The starting design is a nanobody modelled against a putative PIN-family toxin from a toxin-antitoxin system of Betaproteobacteria.

Target: MRLVTDTNVVVSGLLWLGNPGRLLEAAALGQVTLYTSPALVAELSATLSTPKLSRPIVRSGLSLGDLLERYLDVAIVVQPVAVPRVVPGDADDDEVLACALAANADLIVSGDKHLLNLGAEHQGVRIVTPSEAVRLIDK

Starting binder: QVQLQESGGGLVQAGGSLRLSCAASGSVDSDYVWGWYRQAPGKQREFVAISLDGIDLMAGSVKGRFTISRDNAKNTVYLQMNSLEPEDTAVYYCNVTDGKNTYWGQGTQVTVSA

This is the structural model for those sequences.
């Protein structure tokens, strides 16, 4: 099963337990294949550098660099050809879609209403919540 | 709008060293993320290193052997590769991204012979 996640799912999985954390663990165990792109890596780095996340990061006992390394150890980098404007009001969601198409992904995992509002499927890629994705993995 | 050119690849014996360079033409802000990636024959492209504002990250397989650095005045990023192993044989690519636009070089071949 080939997955792409939005940045907030990755942040939640790195800093808190739960369904996002289970997805990262599944990727580490080889139960799924997680894909990313250089644009998504840059977004994750910028998000983890925001002051609002400094306290959760300190509480984790991990450096920003450690968190990025953990993600990049389990994710495969792909190169999107183009980034079409599909999601109204969120160009970062367009990067998630571009990565999923480049990776020939089965699932996009997101809690973002803009992505979920594209419907259950977009261009052959199913868009699901983290809880839905965990149920699919555990089958 | 940004063009990248890698250099410094070649053939080296195991245990040797190489330094790769990636120079950008055009304007690259200091907040761009530079990266090195590699692809061995029959394998997917993998992360090697990234350099972002104040943070350098290395893949676990090259940690302690490779060092990324950058010179913003020259719009250039470097990859110092020491203690090279045959498993390091790949085409090495640099990129730069601001999160919206990603620019890739054409790659430079590194071959490590036993």
């Amino acid at each position: 099963m080939r997955l792409v996640t939005d940045t907030n799912v990755v942040v939640s999985g790195l800093l808190w337990l739960g369904n996002p954390g289970r997805l990262l663990e599944a990727a580490a165990l080889g139960q799924v294949t997680l894909y990313t792109s250089p644009a998504l890596v840059a977004e994750l780095s910028a998000t983890l550098s925001t002051p609002k996340l400094s306290r959760p990061i300190v509480r984790s006992g991990l450096s920003l660099g450690d968190l990025l390394e953990r993600y990049l150890d389990v994710a495969i980098v792909v190169q999107p050809v183009a980034v079409p404007r599909v999601v109204p009001g969120d160009a970062d969601d367009d990067e998630v879609l571009a990565c999923a198409l480049a990776a020939n992904a089965d699932l996009i995992v997101s809690g973002d209403k803009h992505l979920l509002n594209l419907g259950a499927e977009h261009q052959g890629v199913r868009i699901v919540t983290p809880s839905e994705a965990v149920r699919l993995i555990d089958k | 709008q940004v063009q990248l050119q890698e250099s410094g690849g070649g053939l080296v014996q195991a245990g040797g060293s190489l330094r790769l360079s990636c120079a950008a033409s055009g304007s690259v802000d200091s907040d761009y993320v530079w990266g090195w990636y590699r692809q061995a024959p029959g394998k997917q492209r993998e992360f090697v290193a990234i350099s972002l504002d104040g943070i350098d990250l290395m893949a676990g397989s090259v940690k302690g052997r490779f060092t990324i650095s950058r010179d913003n005045a020259k719009n250039t990023v470097y990859l110092q590769m020491n203690s090279l192993e045959p498993e390091d044989t790949a085409v090495y690519y640099c990129n730069v991204t601001d999160g919206k636009n990603t620019y890739w070089g054409q790659g430079t071949q590194v071959t490590v012979s036993a």

Numbering runs sequentially along each chain, without an antibody scheme. The binder's CDR1 loop rests V33 on target A42, while CDR2 sets L52, I55 and L57 against target S45, L64, G65 and L68. In CDR3, N95, T97 and T102 gather around target P38.

The framework takes part too. Its Y37, Q44, F47 and W104 lie against the target, R45 hydrogen-bonds to target Q79, and K63 forms a salt bridge with target E69.

Each variant makes replacements in the best binder so far, called the parent. However plausible they look, the structures and binding effects here are all computed, not measured.

## Variant 1: I55F

Binder I55 packs against target L64. What does the aromatic ring of I55F do?

Prediction: The calculation disfavors it, and the parent stays. The variant has no reliable pose, so contacts cannot explain why.

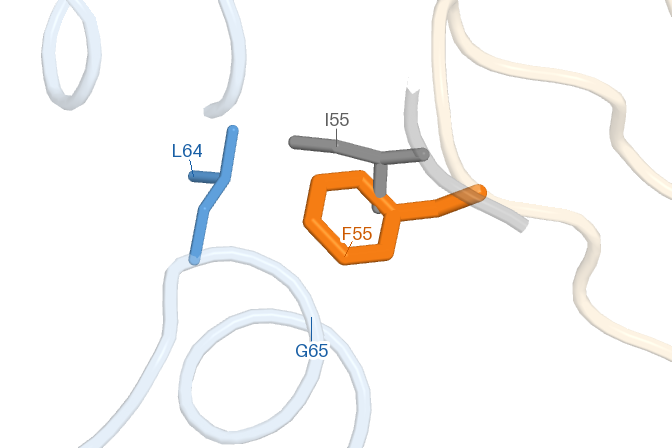
I55F near target L64 and G65, with the old side chain gray, the new one orange and target residues blue. Only one of the repeated predictions is pictured each time, with dashes for its possible hydrogen bonds; the text follows the consensus of the predictions, so the two can differ.

## Variant 2: K100W

In CDR3, K100 grazes target E95. How does K100W fare?

Prediction: It is predicted to bind worse and is dropped. Its placement is uncertain, though losing a positive charge near the glutamate may contribute.

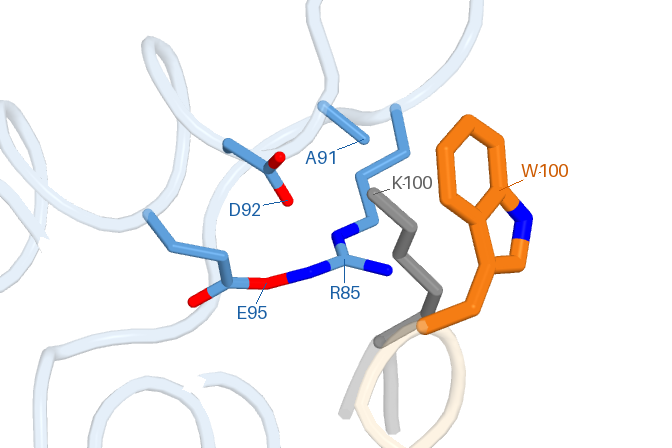
K100W with target R85, A91, D92 and E95.

## Variant 3: G54D, G99N, T102G

Binder G54 has no steady contact, G99 brushes target A39, A42 and E95, and binder T102 rests on target P38. What follows from G54D, G99N and T102G?

Prediction: Predicted affinity is about the same, so the parent stays. The new D54 and G102 have no steady partners, and N99 brushes target A39 and E95. Binder L57 gains packing on target E69, perhaps offsetting the contact lost with T102.

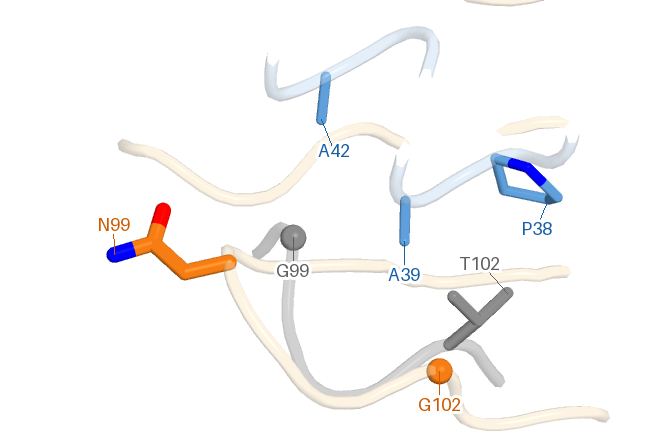
G99N and T102G with target P38, A39 and A42.

## Variant 4: G99N

What about G99N alone, replacing the glycine that skims target A39, A42 and E95?

Prediction: Predicted affinity decreases, and the variant is set aside without a dependable pose. Its companion replacements in variant 3 apparently compensate for a cost here.

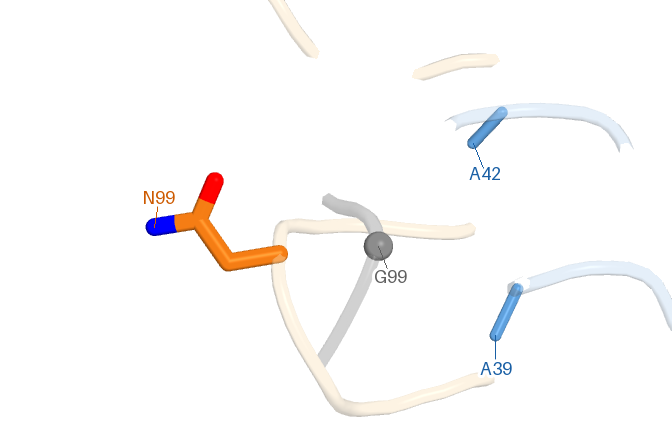
G99N laid onto the parent's pose, beside target A39 and A42.

## Variant 5: M58A, D98Q, G99N

Binder M58 lightly touches target E69. In CDR3, D98 has no steady partner and G99 skims target A39, A42 and E95. How do M58A, D98Q and G99N combine?

Prediction: The calculation has no clear preference, and the parent remains. None of the new residues holds a contact, but binder I55 and L57 gain packing on target G65 and E69, respectively. That may balance the cost of G99N.

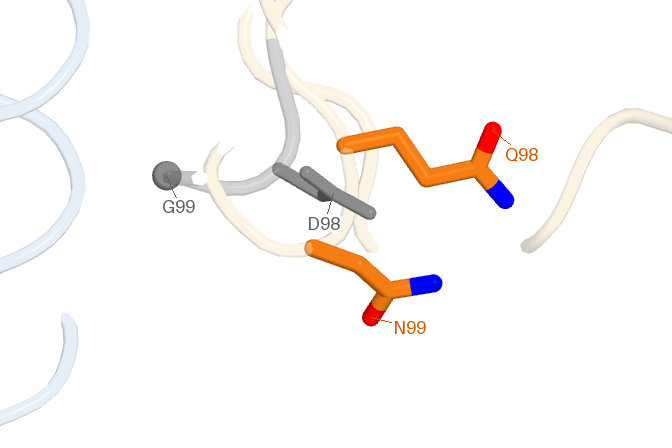
G99N and D98Q, with the parent laid onto the new pose.

## Variant 6: G99D

What if G99D puts a negative charge where glycine brushes target A39, A42 and E95?

Prediction: The variant is disfavored by the calculation and discarded. No clear pose emerges. Repulsion from target E95 is possible, but uncharged asparagine also loses alone, suggesting a need for glycine's small size or flexibility.

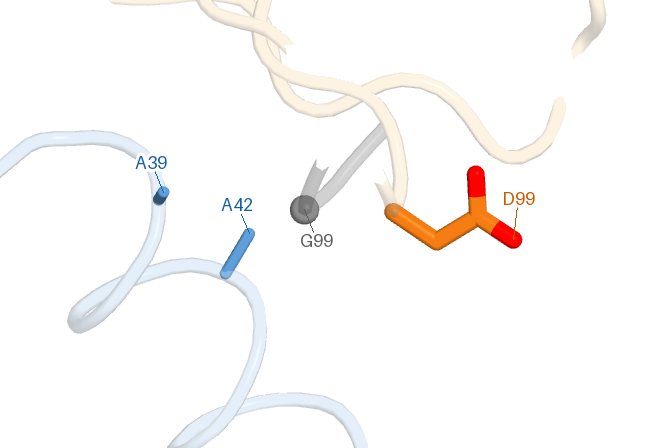
G99D laid onto the parent's pose, beside target A39 and A42.

## Variant 7: V33I, L52I, G99F

Binder V33 and L52 pack against target A42 and S45, respectively, while binder G99 grazes target A39, A42 and E95. What do V33I, L52I and G99F change?

Prediction: Predicted affinity holds roughly level, leaving the parent in place. The new I33 meets target P38 and A42, the new I52 meets target V41 and A42, and the new F99 only grazes target E95. Binder T102 also reaches target Q79. The rearranged packing brings no evident net gain.

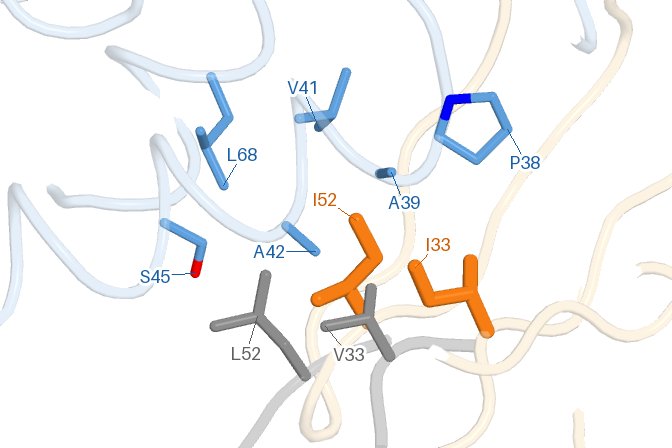
L52I and V33I with target P38, A39, V41, A42, S45 and L68.

## Variant 8: L52A, T97V, K100E

Binder L52 and T97 rest on target S45 and P38, and binder K100 skims target E95. Where do L52A, T97V and K100E lead?

Prediction: This variant is predicted to bind worse and is not kept. Its pose is unresolved. Lost leucine packing or a negative charge near target E95 could matter, but the effects cannot be separated.

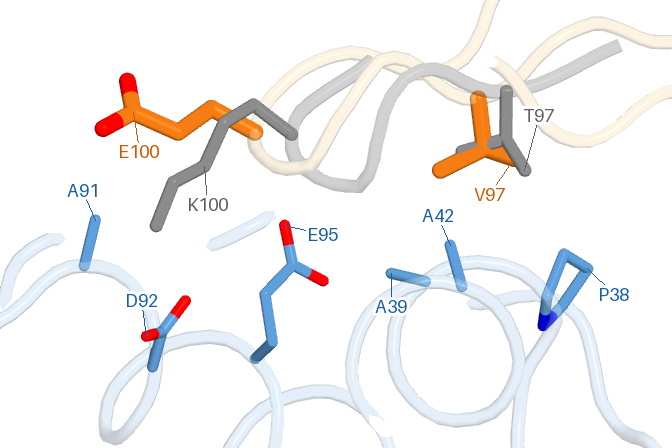
T97V and K100E with target P38, A39, A42, A91, D92 and E95.

## Variant 9: I50F, L57Y, T102L

Binder I50 grazes target V41 and L72, binder L57 covers target G65 and L68, and binder T102 meets target P38. How do I50F, L57Y and T102L fare?

Prediction: Computed binding is essentially unchanged, and the parent stays. The new F50 packs against target V41 and L72, the new Y57 against target L72, and the new L102 against target Q79, which also gains a hydrogen bond from binder Y37. These contacts may merely compensate for those given up.

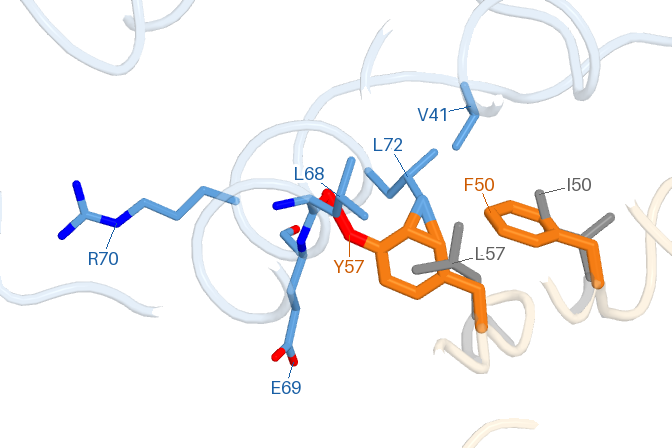
L57Y and I50F near target V41, L68, E69 and L72, with the parent laid onto the new pose.

## Variant 10: G99W

What happens when G99W puts the largest side chain where glycine skims target A39, A42 and E95?

Prediction: Predicted affinity decreases, with no trustworthy pose, so glycine stays. Polar, acidic and aromatic replacements each lose alone here. Space or backbone freedom may be limiting, although the combined variants suggest that other changes can compensate.

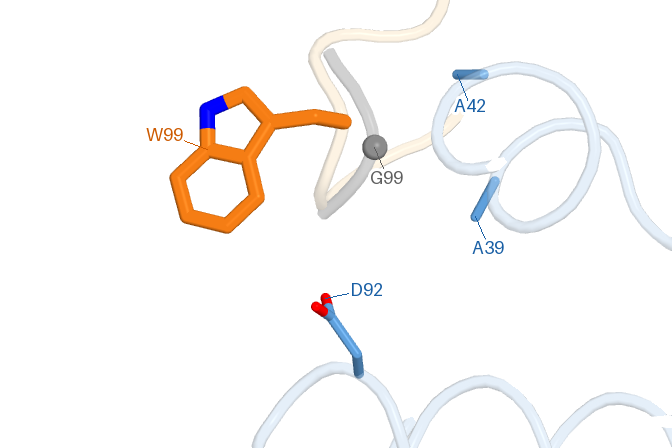
G99W laid onto the parent's pose, near target A39, A42 and D92.

## Variant 11: I55F, L57Y, K100H

Binder I55 touches target L64, binder L57 covers target G65 and L68, and binder K100 grazes target E95. What do I55F, L57Y and K100H do together?

Prediction: Predicted affinity increases greatly, and all three replacements pass into the new parent.

Binder F55 spreads across target G65, L68, E69 and L72. Binder Y57 packs against target E69, L72 and D73, hydrogen-bonding to the backbone of the latter two and to the D73 side chain. Binder H100 lightly touches target V83, A91 and E95, while binder V33 and T102 gain packing on target P38 and Q79.

A helical glycine beside leucines offers a shallow, greasy bed for a ring, and tyrosine can pair packing with polar bonding at its acidic edge. Since I55F loses alone and L57Y appears in a neutral combination, the rings may depend on each other, though K100H could also contribute.

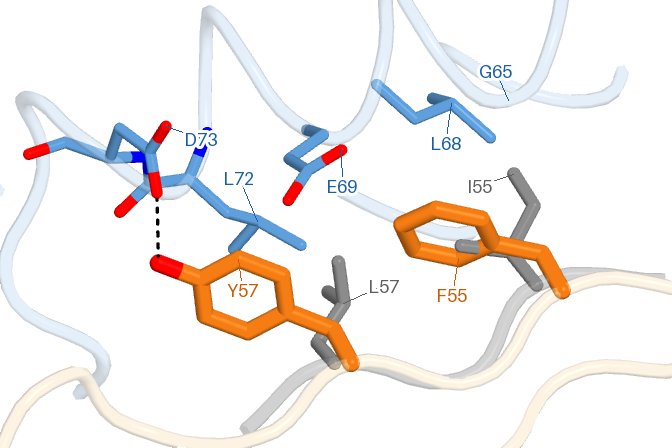
L57Y and I55F near target G65, L68, E69, L72 and D73, with the previous parent laid onto the new pose.

## Variant 12: F55D, Y57L, G99A

Binder F55 and Y57 now cover the target's helical patch from G65 to D73, and binder G99 brushes target A39 and E95. What comes of F55D, Y57L and G99A?

Prediction: The calculation strongly disfavors them, and the parent stands. There is no reliable pose, but aspartate would plausibly repel target E69 and suit the leucines poorly, while leucine lacks tyrosine's hydrogen-bonding hydroxyl.

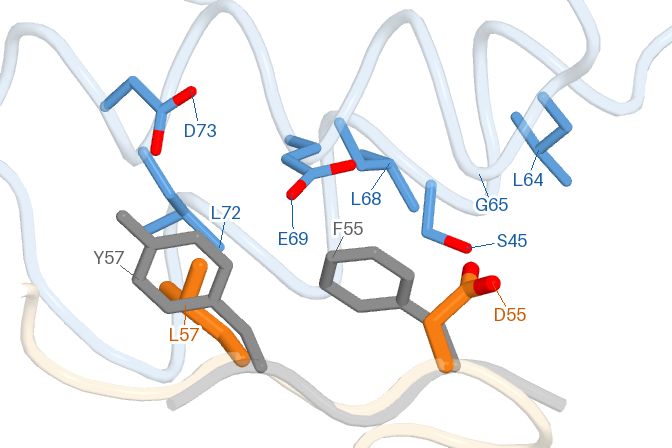
Y57L and F55D laid onto the parent's pose, near target G65, L68, E69, L72 and D73.

## Variant 13: V33F

In this parent, V33 rests on target P38. How does V33F compare?

Prediction: It is predicted to bind far worse, so valine stays. The ring reaches target V41, A42 and S45, and binder Y37 picks up target P38. However, binder T102 loses its packing and hydrogen bond with target Q79, suggesting that the added bulk shifts the interface.

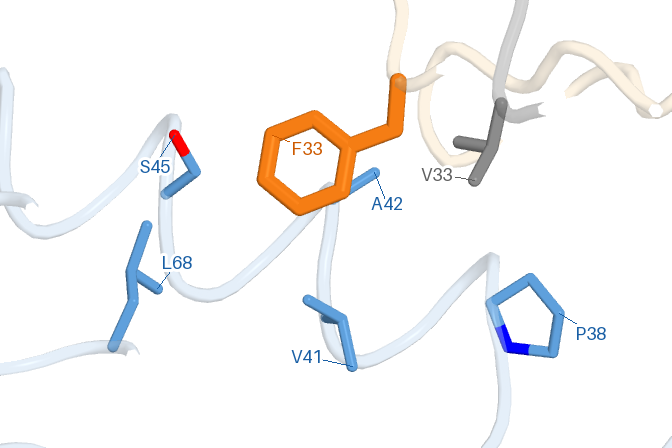
V33F with target P38, V41, A42, S45 and L68.

## Variant 14: F55Y, G99L, H100L

Binder F55 covers target G65, L68, E69 and L72, while binder G99 and H100 between them skim target A39, V83, A91 and E95. What about F55Y, G99L and H100L?

Prediction: Predicted affinity decreases sharply, and the variant is dropped with its placement unsettled. Burying a hydroxyl among leucines may be costly, but either CDR3 replacement could also be responsible.

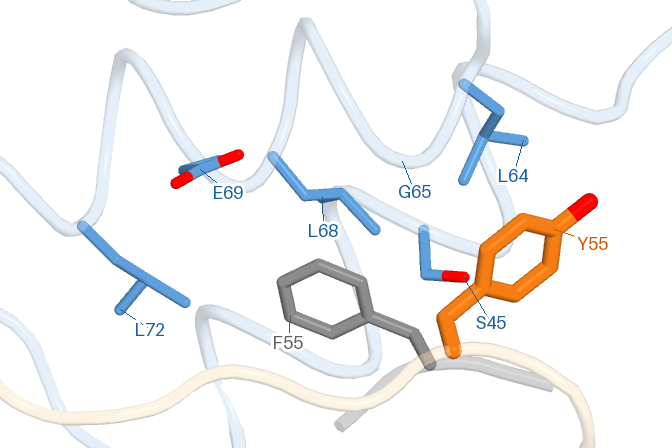
F55Y with target S45, L64, G65, L68, E69 and L72.

## Variant 15: Y57I, N95H, T102N

Binder Y57 hydrogen-bonds to target L72 and D73. Binder N95 grazes target Q79, which binder T102 engages through packing and a hydrogen bond. What do Y57I, N95H and T102N do?

Prediction: Far worse binding is predicted, and the parent is retained. With no clear pose, the cause is uncertain. Isoleucine cannot reproduce tyrosine's side-chain hydrogen bonds, and the other replacements may disturb the fit around target Q79.

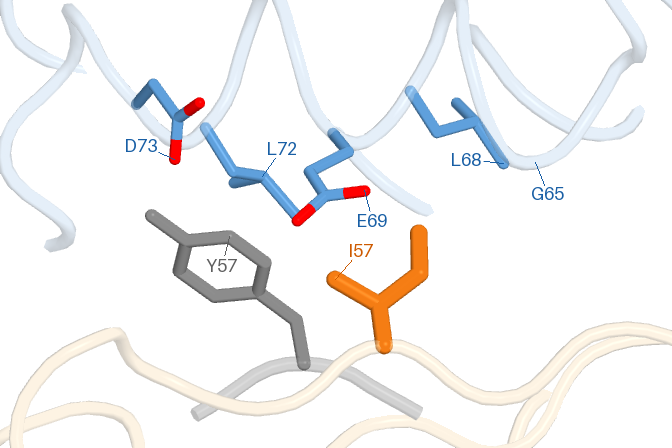
Y57I with target G65, L68, E69, L72 and D73.

## Variant 16: D98Q

Binder D98 has no steady contact with the target. What is the effect of D98Q?

Prediction: The calculation favors it, and it is carried forward. Q98 has no steady partner either, but its neighbor H100 now packs against target E95. Removing a negative charge may let the loop settle nearer that glutamate. In variant 5, a different parent and companion replacements may mask any such benefit.

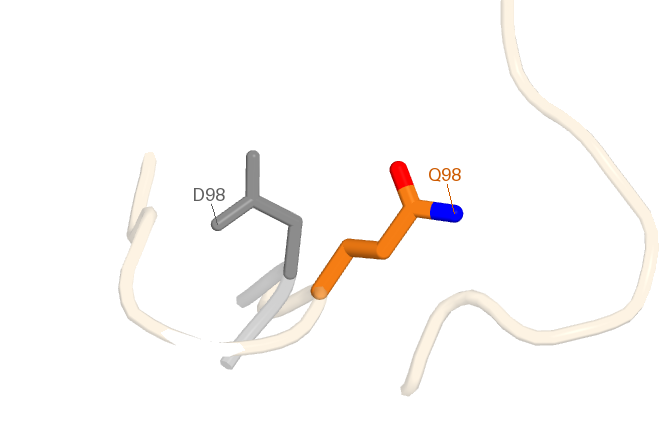
D98Q, with no target residue close enough to be drawn.

## The resulting design

The best design overall is variant 16, which carries I55F, L57Y, D98Q and K100H. It has a confidently modelled interface and is predicted to bind far better than the start.

Final binder: QVQLQESGGGLVQAGGSLRLSCAASGSVDSDYVWGWYRQAPGKQREFVAISLDGFDYMAGSVKGRFTISRDNAKNTVYLQMNSLEPEDTAVYYCNVTQGHNTYWGQGTQVTVSA

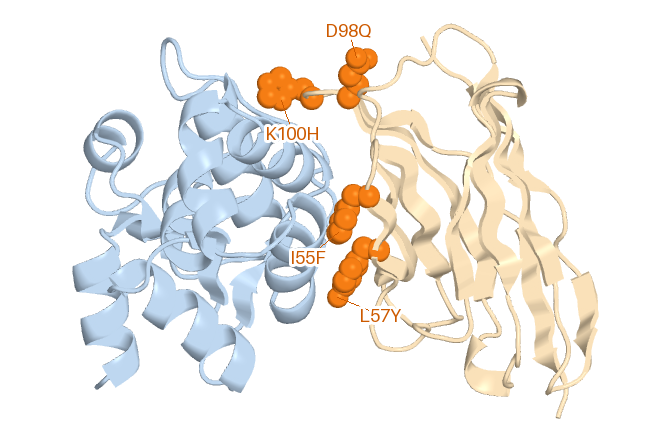
The final complex, with the target pale blue, the binder pale orange and side chains that differ from the start as orange spheres.

## What this target wants

The predictions favor a pair of CDR2 aromatics, though they succeed only alongside K100H in these variants. Nonpolar F55 covers the patch around target G65, L68 and L72, while binder Y57 adds hydrogen bonds to target D73 and the L72 backbone. Positively charged binder K63 forms salt bridges with target E69 and D73.

Around target P38 and V41, the modelled interface uses modest side chains: binder V33, I50, L52 and T97. Framework aromatics extend it, with F47 on target V77, and Y37 and W104 on target Q79. In CDR3, the calculation prefers neutral glutamine to aspartate at 98, with H100 packing against target V83 and hydrogen-bonding to target E95.

The predictions argue against phenylalanine at binder position 33, lone replacements of binder G99, and combinations that give up F55 or Y57. They also favor judging neighbors together, since I55F is disfavored alone yet belongs to the largest predicted gain.